The starting design was a helical minibinder of 90 residues that had no reliably predicted position on its target, UPF0102 protein JF887_12635.

Target sequence: MRRPTTADHARRAPEALPPARPLRERVGHAGENAALNHLKDQGFRILARDWRSRIGQIDIVAEDGETLVIVEVKARRGVAFGLPEEAVDARKRQKLRLLLETYRSATRRQKQPCRIDVLGLLLDNHLAVTRCEHIRDAVSDS

Starting design: DEALDQFFKIFKIVLELMNPKNREALEKLFEEFQVKMKEAKKSGDGGKKAEVIKEFLEDFKEEFKKDDDEYGEDIPKAMYDVIKNILRDQ

In silico complex, binder last:
Amino acid sequence: MRRPTTADHARRAPEALPPARPLRERVGHAGENAALNHLKDQGFRILARDWRSRIGQIDIVAEDGETLVIVEVKARRGVAFGLPEEAVDARKRQKLRLLLETYRSATRRQKQPCRIDVLGLLLDNHLAVTRCEHIRDAVSDS
Amino acid sequence: DEALDQFFKIFKIVLELMNPKNREALEKLFEEFQVKMKEAKKSGDGGKKAEVIKEFLEDFKEEFKKDDDEYGEDIPKAMYDVIKNILRDQ
């Protein structure tokens, strides 16, 4: 196997491997990156990633035209369970609504139309996306 | 105002996160808060409004602790930050 030998004394700095991360974290990062790419391809403007507050975090904050959208990303490897657009339970739905209102207040976007989307991703064993399901307006008032 | 309307919306969402058995105490606190805020608004005294909000958040914090340990004090603190941002825009 041929390695680049142009930097005999230099470290493999650009390709130096970081300490191994747990697989679950690598799946989460791959899912978020794929979600970002999907949203950009759909014409969304990304406002924030991993926005943290005292009550939790928002995976992605974006704009779809003039509409503020928070996106919950659910990434999975394989087909072990049902599809990600299956139940976001009632408690998670209220938490997402509270996170949305917290973001709107913190950024002074209270008058902007808004919604909550869910983006479900299935990944293979190489963390490549095998399925992307974008559920627009996935959290309603009822 | 719009600022108070947003706060009320957020508080209502928080009530839906509560255990149903503990909601009644918080609903009563909220009703008292609404009355006191209307009185403070009529007075035209911004310090009075801030005092009413602070008292409500302290009472809310104590009642919320009884119900849900998942968030601890983080939801009351987040609500305080939201209210401060809303009132600053006034």
């Amino acid at each position: 196997m041929r390695r680049p030998t142009t930097a005999d004394h230099a470290r493999r700095a650009p390709e130096a491997l970081p300490p191994a991360r747990p697989l679950r974290e690598r799946v989460g990062h791959a899912g978020e990156n794929a979600a970002l790419n999907h949203l950009k391809d759909q014409g969304f403007r990304i406002l924030a990633r991993d926005w943290r507050s005292r009550i939790g975090q928002i995976d992605i904050v974006a704009e779809d035209g003039e509409t503020l959208v928070i996106v919950e990303v659910k990434a999975r490897r394989g087909v072990a369970f049902g599809l990600p657009e299956e139940a976001v339970d009632a408690r998670k739905r209220q938490k997402l609504r509270l996170l949305l209102e917290t973001y709107r207040s913190a950024t002074r976007r209270q008058k902007q139309p808004c919604r909550i989307d869910v983006l479900g991703l299935l990944l293979d064993n190489h963390l490549a996306v095998t399925r992307c399901e974008h559920i627009r307006d996935a959290v309603s008032d009822s | 105002d719009e600022a108070l309307d947003q706060f009320f919306k957020i508080f209502k969402i928080v009530l839906e996160l509560m255990n149903p058995k503990n909601r009644e105490a918080l609903e009563k606190l909220f009703e008292e808060f609404q009355v006191k805020m209307k009185e403070a608004k009529k007075s035209g005294d911004g310090g009075k409004k801030a005092e009413v909000i602070k008292e409500f958040l302290e009472d809310f914090k104590e009642e919320f602790k009884k119900d849900d340990d998942e968030y601890g004090e983080d939801i009351p603190k987040a609500m305080y930050d939201v209210i401060k941002n809303i009132l600053r825009d006034q």

All structures and binding changes here came from a computational model, not from measurement.

## Trial 1

The binder's glutamate 2 was changed to lysine, leucine 17 to tryptophan and aspartate 74 to histidine. None had dependable contacts beforehand. Of the two designs, the better predicted binder was the starting one. The variant could not be placed reliably either, leaving the result unexplained.

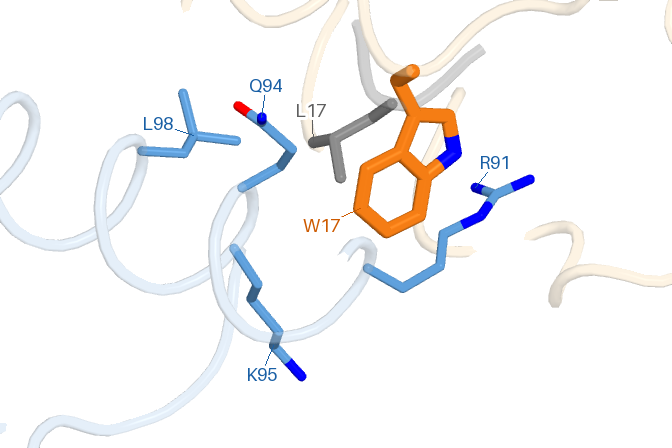
Leucine 17 to tryptophan, with the old side chain gray, the new one orange and target Arg91, Gln94, Lys95 and Leu98 blue. In every panel, a dashed line is a polar contact in that particular model; a bond that most other predictions lack is treated as absent in the text.

## Trial 2

Again from the start, glutamate 16 went to tyrosine, leucine 17 to lysine and asparagine 85 to isoleucine. Taken together, these appeared to disfavor predicted binding and were dropped. No trustworthy interface emerged to show why.

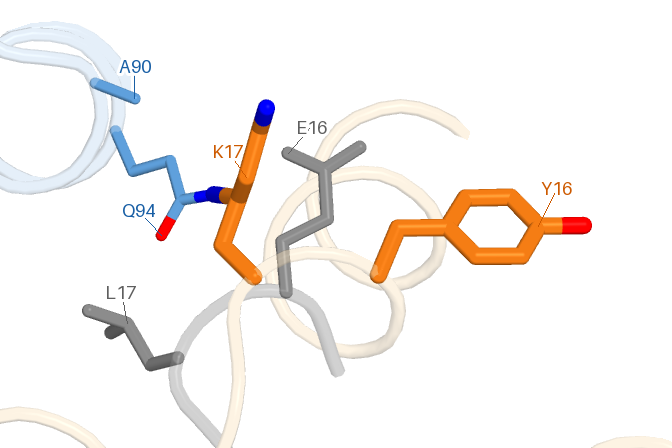
Leucine 17 to lysine and glutamate 16 to tyrosine near target Ala90 and Gln94, with the old binder overlaid on the new pose.

## Trial 3

Valine 14 went to isoleucine, glycine 72 to alanine and valine 82 to isoleucine. These changes raised predicted affinity, and the variant became the current lead.

The binder now had a defined position, with Ile14 against target Leu98 and Ile82 against target Thr102. Ala72 made no lasting contact. Added nonpolar surface may have helped, as may alanine's preference for helices, but no change was tested alone.

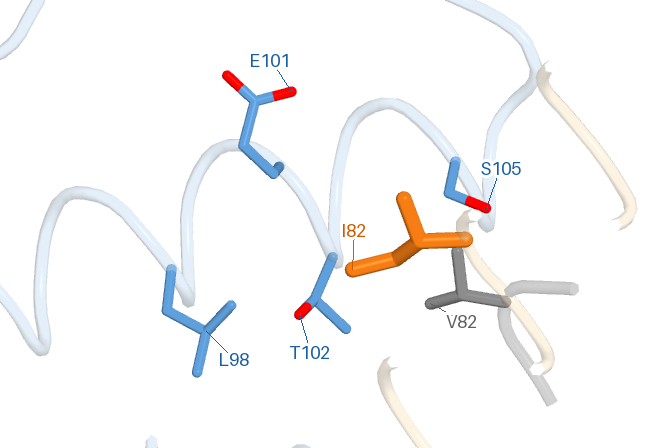
Valine 82 to isoleucine near target Leu98, Glu101, Thr102 and Ser105.

## Trial 4

Aspartate 74 went to methionine, isoleucine 82 to glutamine and asparagine 85 to glutamine. Asp74 had touched target Arg54, Ile82 had met target Thr102, and Asn85 had hydrogen-bonded to target Ser105. Predicted binding went down sharply, so the current lead stayed. The variant's placement was uncertain; longer side chains may have fitted poorly along the binder's fourth helix.

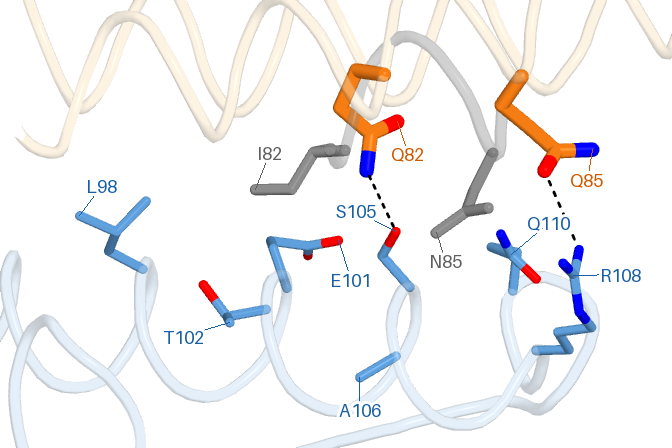
Asparagine 85 and isoleucine 82, each to glutamine, near target Thr102, Ser105 and Ala106.

## Trial 5

Aspartate 69 went to arginine, lysine 77 to arginine and isoleucine 82 to methionine. Asp69 had formed a salt bridge with target Arg91, while Lys77 and Ile82 lay against target Arg54 and Thr102. Of the two designs, the current lead was by far the better predicted binder. The variant had no clear placement, possibly because reversing the charge at 69 turned attraction into repulsion.

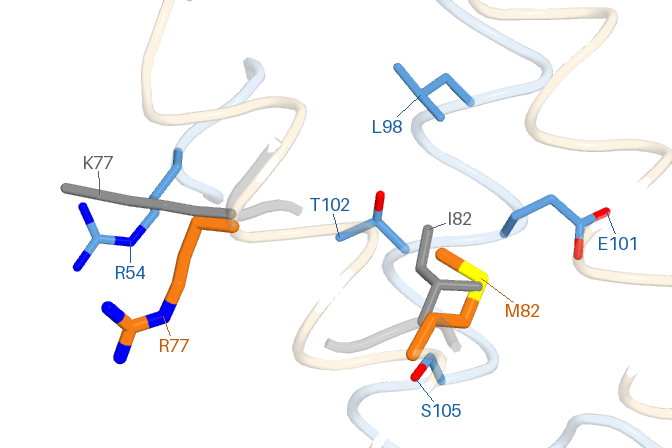
Isoleucine 82 to methionine and lysine 77 to arginine near target Arg54 and Thr102.

## Trial 6

Lysine 9 went to tyrosine, aspartate 74 to threonine and asparagine 85 to lysine. Lys9 had paired with target Glu101, and the others had met target Arg54 and Ser105. As a set, these appeared to strongly disfavor modelled binding. No dependable contacts remained, and giving up several polar partnerships was a plausible cause.

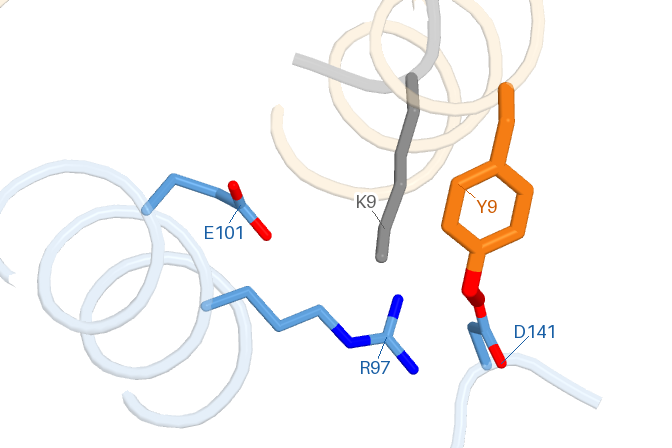
Lysine 9 to tyrosine near target Arg97, Glu101 and Asp141.

## Trial 7

Aspartate 74 went to tryptophan, lysine 77 to tryptophan and isoleucine 82 to asparagine. The first two had touched target Arg54, and the third target Thr102. This combination greatly raised predicted affinity and became the current lead.

Trp74 rested on target Ile55 and Leu98, Trp77 lay against target Arg54, and Asn82 hydrogen-bonded to target Thr102 and Ser105. Binder Arg88 gained a hydrogen bond to that serine's backbone, while binder Tyr71 lost one to target Lys95. Removing a positive charge beside arginine and pairing an amide with hydroxyl groups may both have helped, though the trial could not separate them.

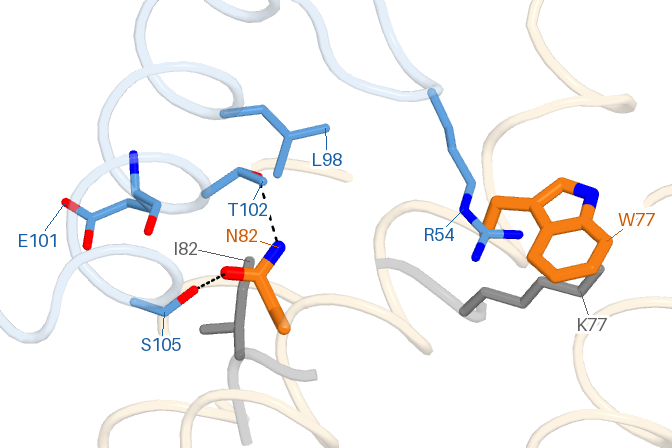
Isoleucine 82 to asparagine and lysine 77 to tryptophan near target Arg54, Thr102 and Ser105.

## Trial 8

Isoleucine 10 went to alanine, leucine 17 to threonine and tryptophan 74 to aspartate. Ile10 had touched target Glu101; Leu17, target Arg91, Gln94 and Lys95; and Trp74, target Ile55 and Leu98. Computed binding fell steeply, and the set was discarded. The binder lost its defined position, perhaps because smaller side chains left too little packing.

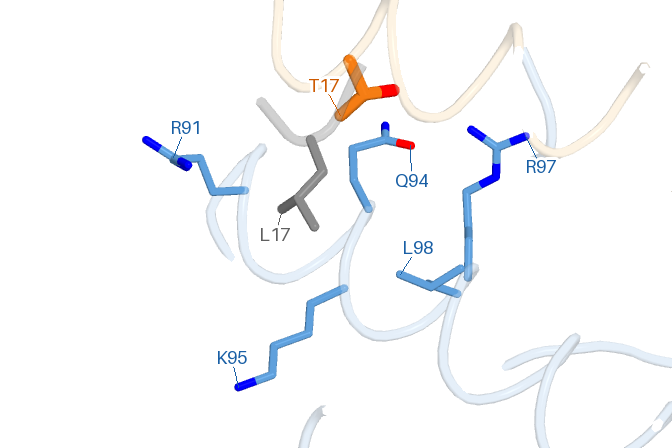
Leucine 17 to threonine near target Arg91, Gln94 and Lys95, with the variant overlaid on the earlier pose.

## Trial 9

Tryptophan 74, against target Ile55 and Leu98, went to aspartate alone. Of the two designs, the better predicted binder was the variant, which became the current lead.

Asp74 touched target Arg54, and binder Tyr71 regained its hydrogen bond to target Lys95, although Leu17 and Asn82 lost packing against target Arg91 and Thr102, respectively. A small acid probably suited the nearby arginine better than a bulky ring. In hindsight, trial 7 had likely improved despite Trp74, and trial 8 had likely suffered at position 10, 17 or both.

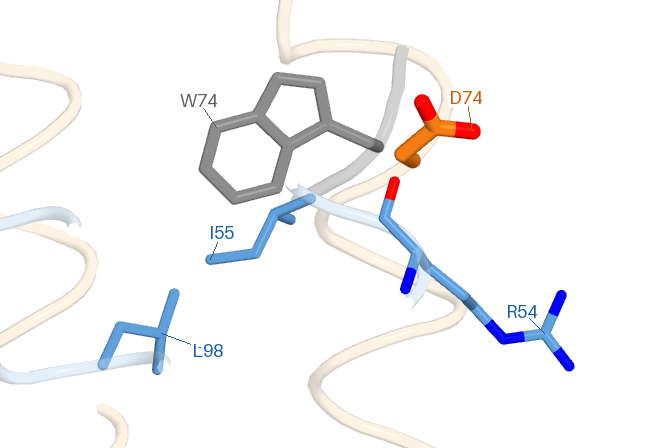
Tryptophan 74 to aspartate near target Arg54, Ile55 and Leu98.

## Trial 10

Lysine 9 went to arginine, glutamate 70 to proline and tryptophan 77 to leucine. Lys9 had paired with target Glu101, Glu70 had grazed target Arg91, and Trp77 had lain on target Arg54. Together, these appeared to heavily disfavor predicted binding.

Arg9 kept the salt bridge and Leu77 still reached target Arg54, while Pro70 had no persistent partner. Such similar contacts did not explain so large a loss.

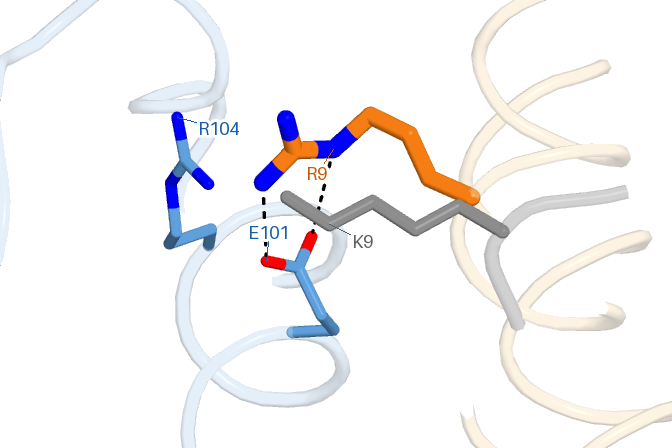
Lysine 9 to arginine near target Glu101 and Arg104.

## Trial 11

Asparagine 82, hydrogen-bonded to target Thr102 and Ser105, went back to isoleucine. This single change greatly lowered predicted affinity and left the placement uncertain. Isoleucine had been accommodated in trial 3, but its side chain cannot form hydrogen bonds, on which the current lead apparently depended.

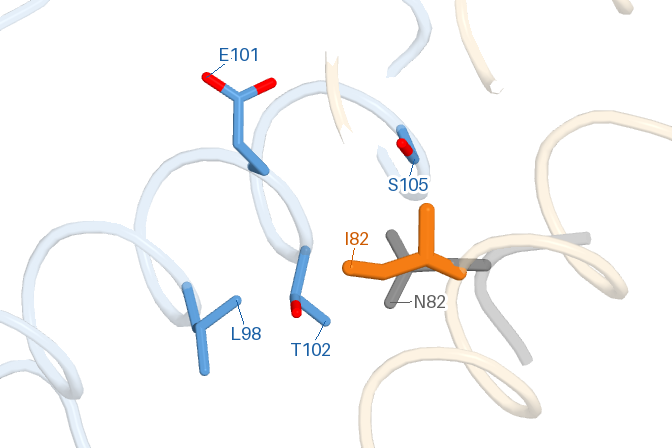
Asparagine 82 to isoleucine near target Thr102 and Ser105.

## Trial 12

Lysine 9 went to arginine, isoleucine 10 to alanine and lysine 49 to methionine. The first two had contacted target Glu101, while Lys49 had no regular target partner. Modelled binding went far down, with no reliable interface. Ala10 had also featured in trial 8, suggesting, without proving, that bulk mattered there.

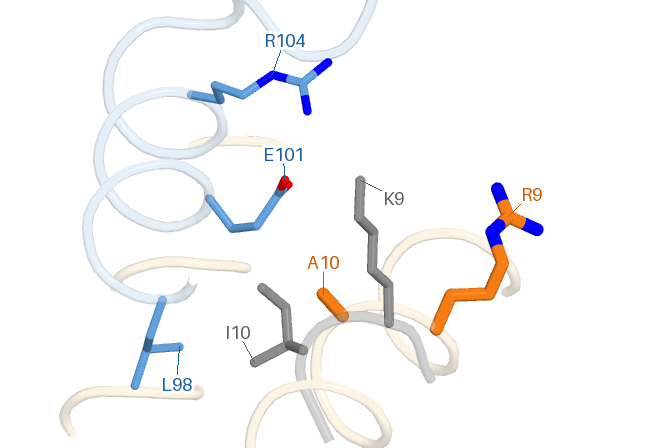
Lysine 9 to arginine and isoleucine 10 to alanine near target Leu98, Glu101 and Arg104, with the variant overlaid on the earlier pose.

## Trial 13

Tryptophan 77, resting on target Arg54, went to leucine alone. Between the two designs, the current lead was much the better predicted binder. Leu77 still touched the arginine, so contact alone seemed insufficient. An aromatic face can attract arginine's flat, charged group in a way leucine cannot, which could also account for trial 10.

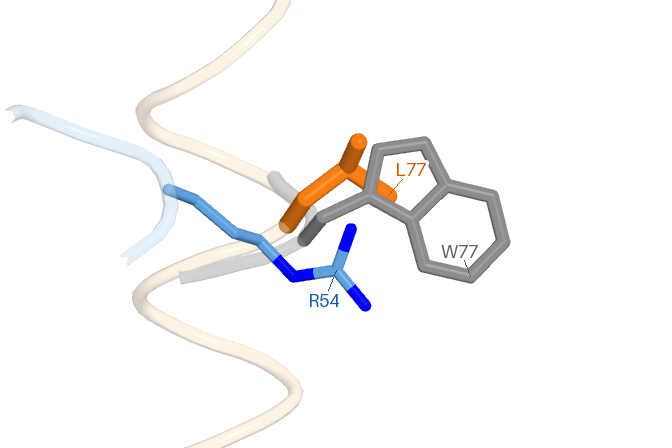
Tryptophan 77 to leucine beside target Arg54.

## Trial 14

Glutamate 16 went to lysine, glutamate 70 to lysine and asparagine 85 to serine. Glu16 had touched target Gln94 and paired with target Arg97, Glu70 had brushed target Arg91, and Asn85 had met target Ser105 and Ala106. Jointly, these appeared to strongly disfavor computed binding. The interface became uncertain, plausibly because the new lysines faced arginines.

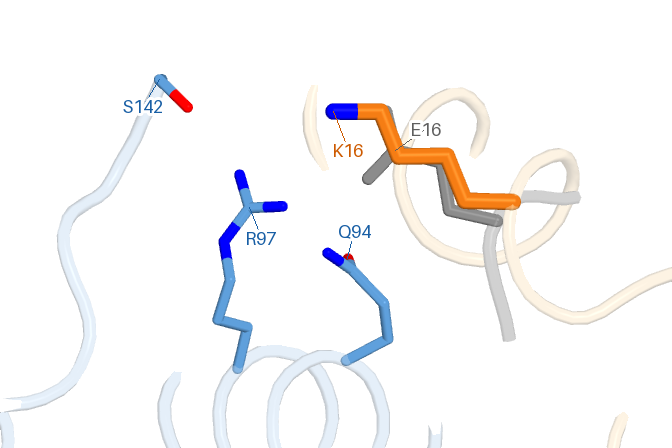
Glutamate 16 to lysine near target Gln94, Arg97 and Ser142.

## Trial 15

Glutamate 16 went to aspartate, alanine 78 to leucine and arginine 88 to tyrosine. Glu16 had paired with target Arg97, Ala78 had just reached target Arg54 and Ile55, and Arg88 had contacted target Ser105 and Arg108. These changes lowered predicted affinity severely, leaving no clear placement. Shorter reach at 16, crowding at 78 or a lost hydrogen bond at 88 could each have contributed.

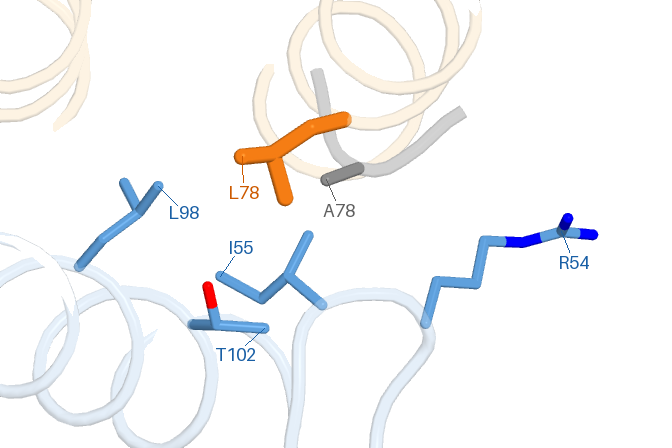
Alanine 78 to leucine near target Arg54, Ile55, Leu98 and Thr102.

## Trial 16

Glutamine 6 went to histidine, isoleucine 75 to serine and alanine 78 to glutamate. Gln6 had hydrogen-bonded to target Gln110, and the others had lightly touched the patch around target Ile55. Predicted binding dropped sharply, and the variant could not be positioned with confidence. Polar side chains may have been unsuited to that partly nonpolar patch.

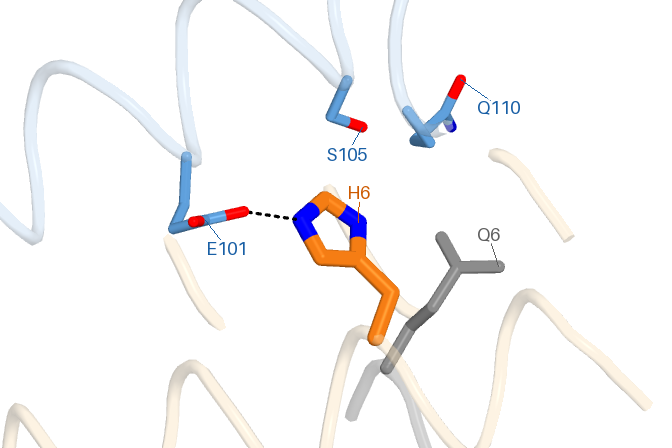
Glutamine 6 to histidine near target Glu101, Ser105 and Gln110.

## Trial 17

Glutamate 16 went to proline, alanine 78 to phenylalanine and arginine 88 to methionine. Their target partners had included Arg97, Ile55 and Ser105, respectively. Of the pair, the current lead was expected to bind far better. The variant had no settled position; proline may have disturbed the first helix, or phenylalanine may have crowded the interface.

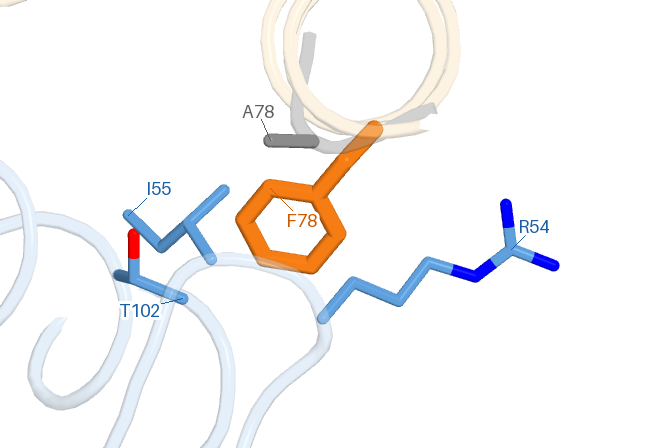
Alanine 78 to phenylalanine near target Arg54, Ile55 and Thr102.

## Trial 18

Glutamate 2 went to aspartate, isoleucine 13 to arginine and glutamate 70 to aspartate. Glu2 had paired with target Lys111, Ile13 had rested against target Arg97 and Leu98, and Glu70 had skimmed target Arg91. In combination, these appeared to greatly disfavor modelled binding. No reliable contacts emerged, though a positive charge beside target Arg97 and Leu98 was a reasonable suspect.

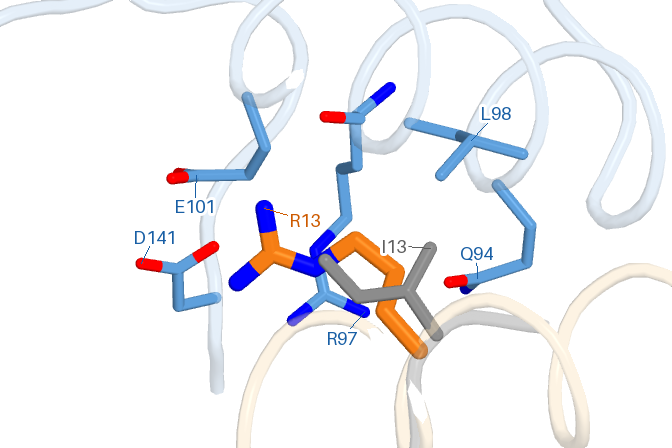
Isoleucine 13 to arginine near target Arg97 and Leu98, with the variant overlaid on the earlier pose.

## Trial 19

Glutamate 2 went to lysine, glutamate 70 to glutamine and arginine 88 to glutamine. Their target partners had included Lys111, Arg91 and Ser105, respectively. The changes cut predicted affinity steeply, and the current lead stayed. Placement was again doubtful, perhaps partly because Lys2 replaced a salt bridge with like charges.

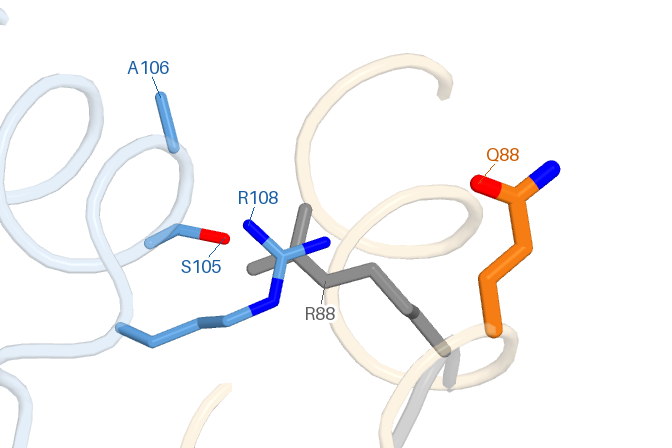
Arginine 88 to glutamine near target Ser105, Ala106 and Arg108.

## The resulting design

The best design came from trial 9 and was predicted to bind far better than the start, with a confidently modelled interface. It carried valine 14 to isoleucine, glycine 72 to alanine, lysine 77 to tryptophan and valine 82 to asparagine.

Final design: DEALDQFFKIFKIILELMNPKNREALEKLFEEFQVKMKEAKKSGDGGKKAEVIKEFLEDFKEEFKKDDDEYAEDIPWAMYDNIKNILRDQ

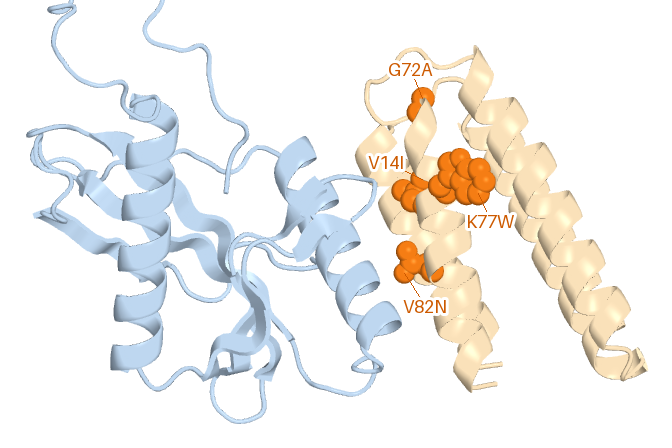
The final complex, with the target pale blue, the binder pale orange and side chains differing from the start as orange spheres.

The predictions favored a binder that laid its first and fourth helices against the target's helical stretch from Arg91 to Ala106 and nearby loops. Single changes gave the firmest evidence: aromatic Trp77 and small, acidic Asp74 beside target Arg54, and Asn82 hydrogen-bonding to target Thr102 and Ser105.

Other preferences rested on contacts and grouped changes. Binder Ile10, Ile13, Ile14 and Leu17 supplied nonpolar packing. The binder's acidic Glu2, Glu16, Asp69, Asp81 and Asp89 met target Lys111, Arg97, Arg91, Arg54 and Arg108, respectively, while Lys9 paired with target Glu101. Binder Gln6, Tyr71 and Arg88 added hydrogen bonds, and Asn85 rested on target Ser105 and Ala106.

The predictions argued against leucine at 77, tryptophan at 74 and giving up asparagine at 82. More tentatively, they disfavored shrinking the first helix's nonpolar side chains, enlarging Ala78 and placing new positive charges opposite this largely basic site.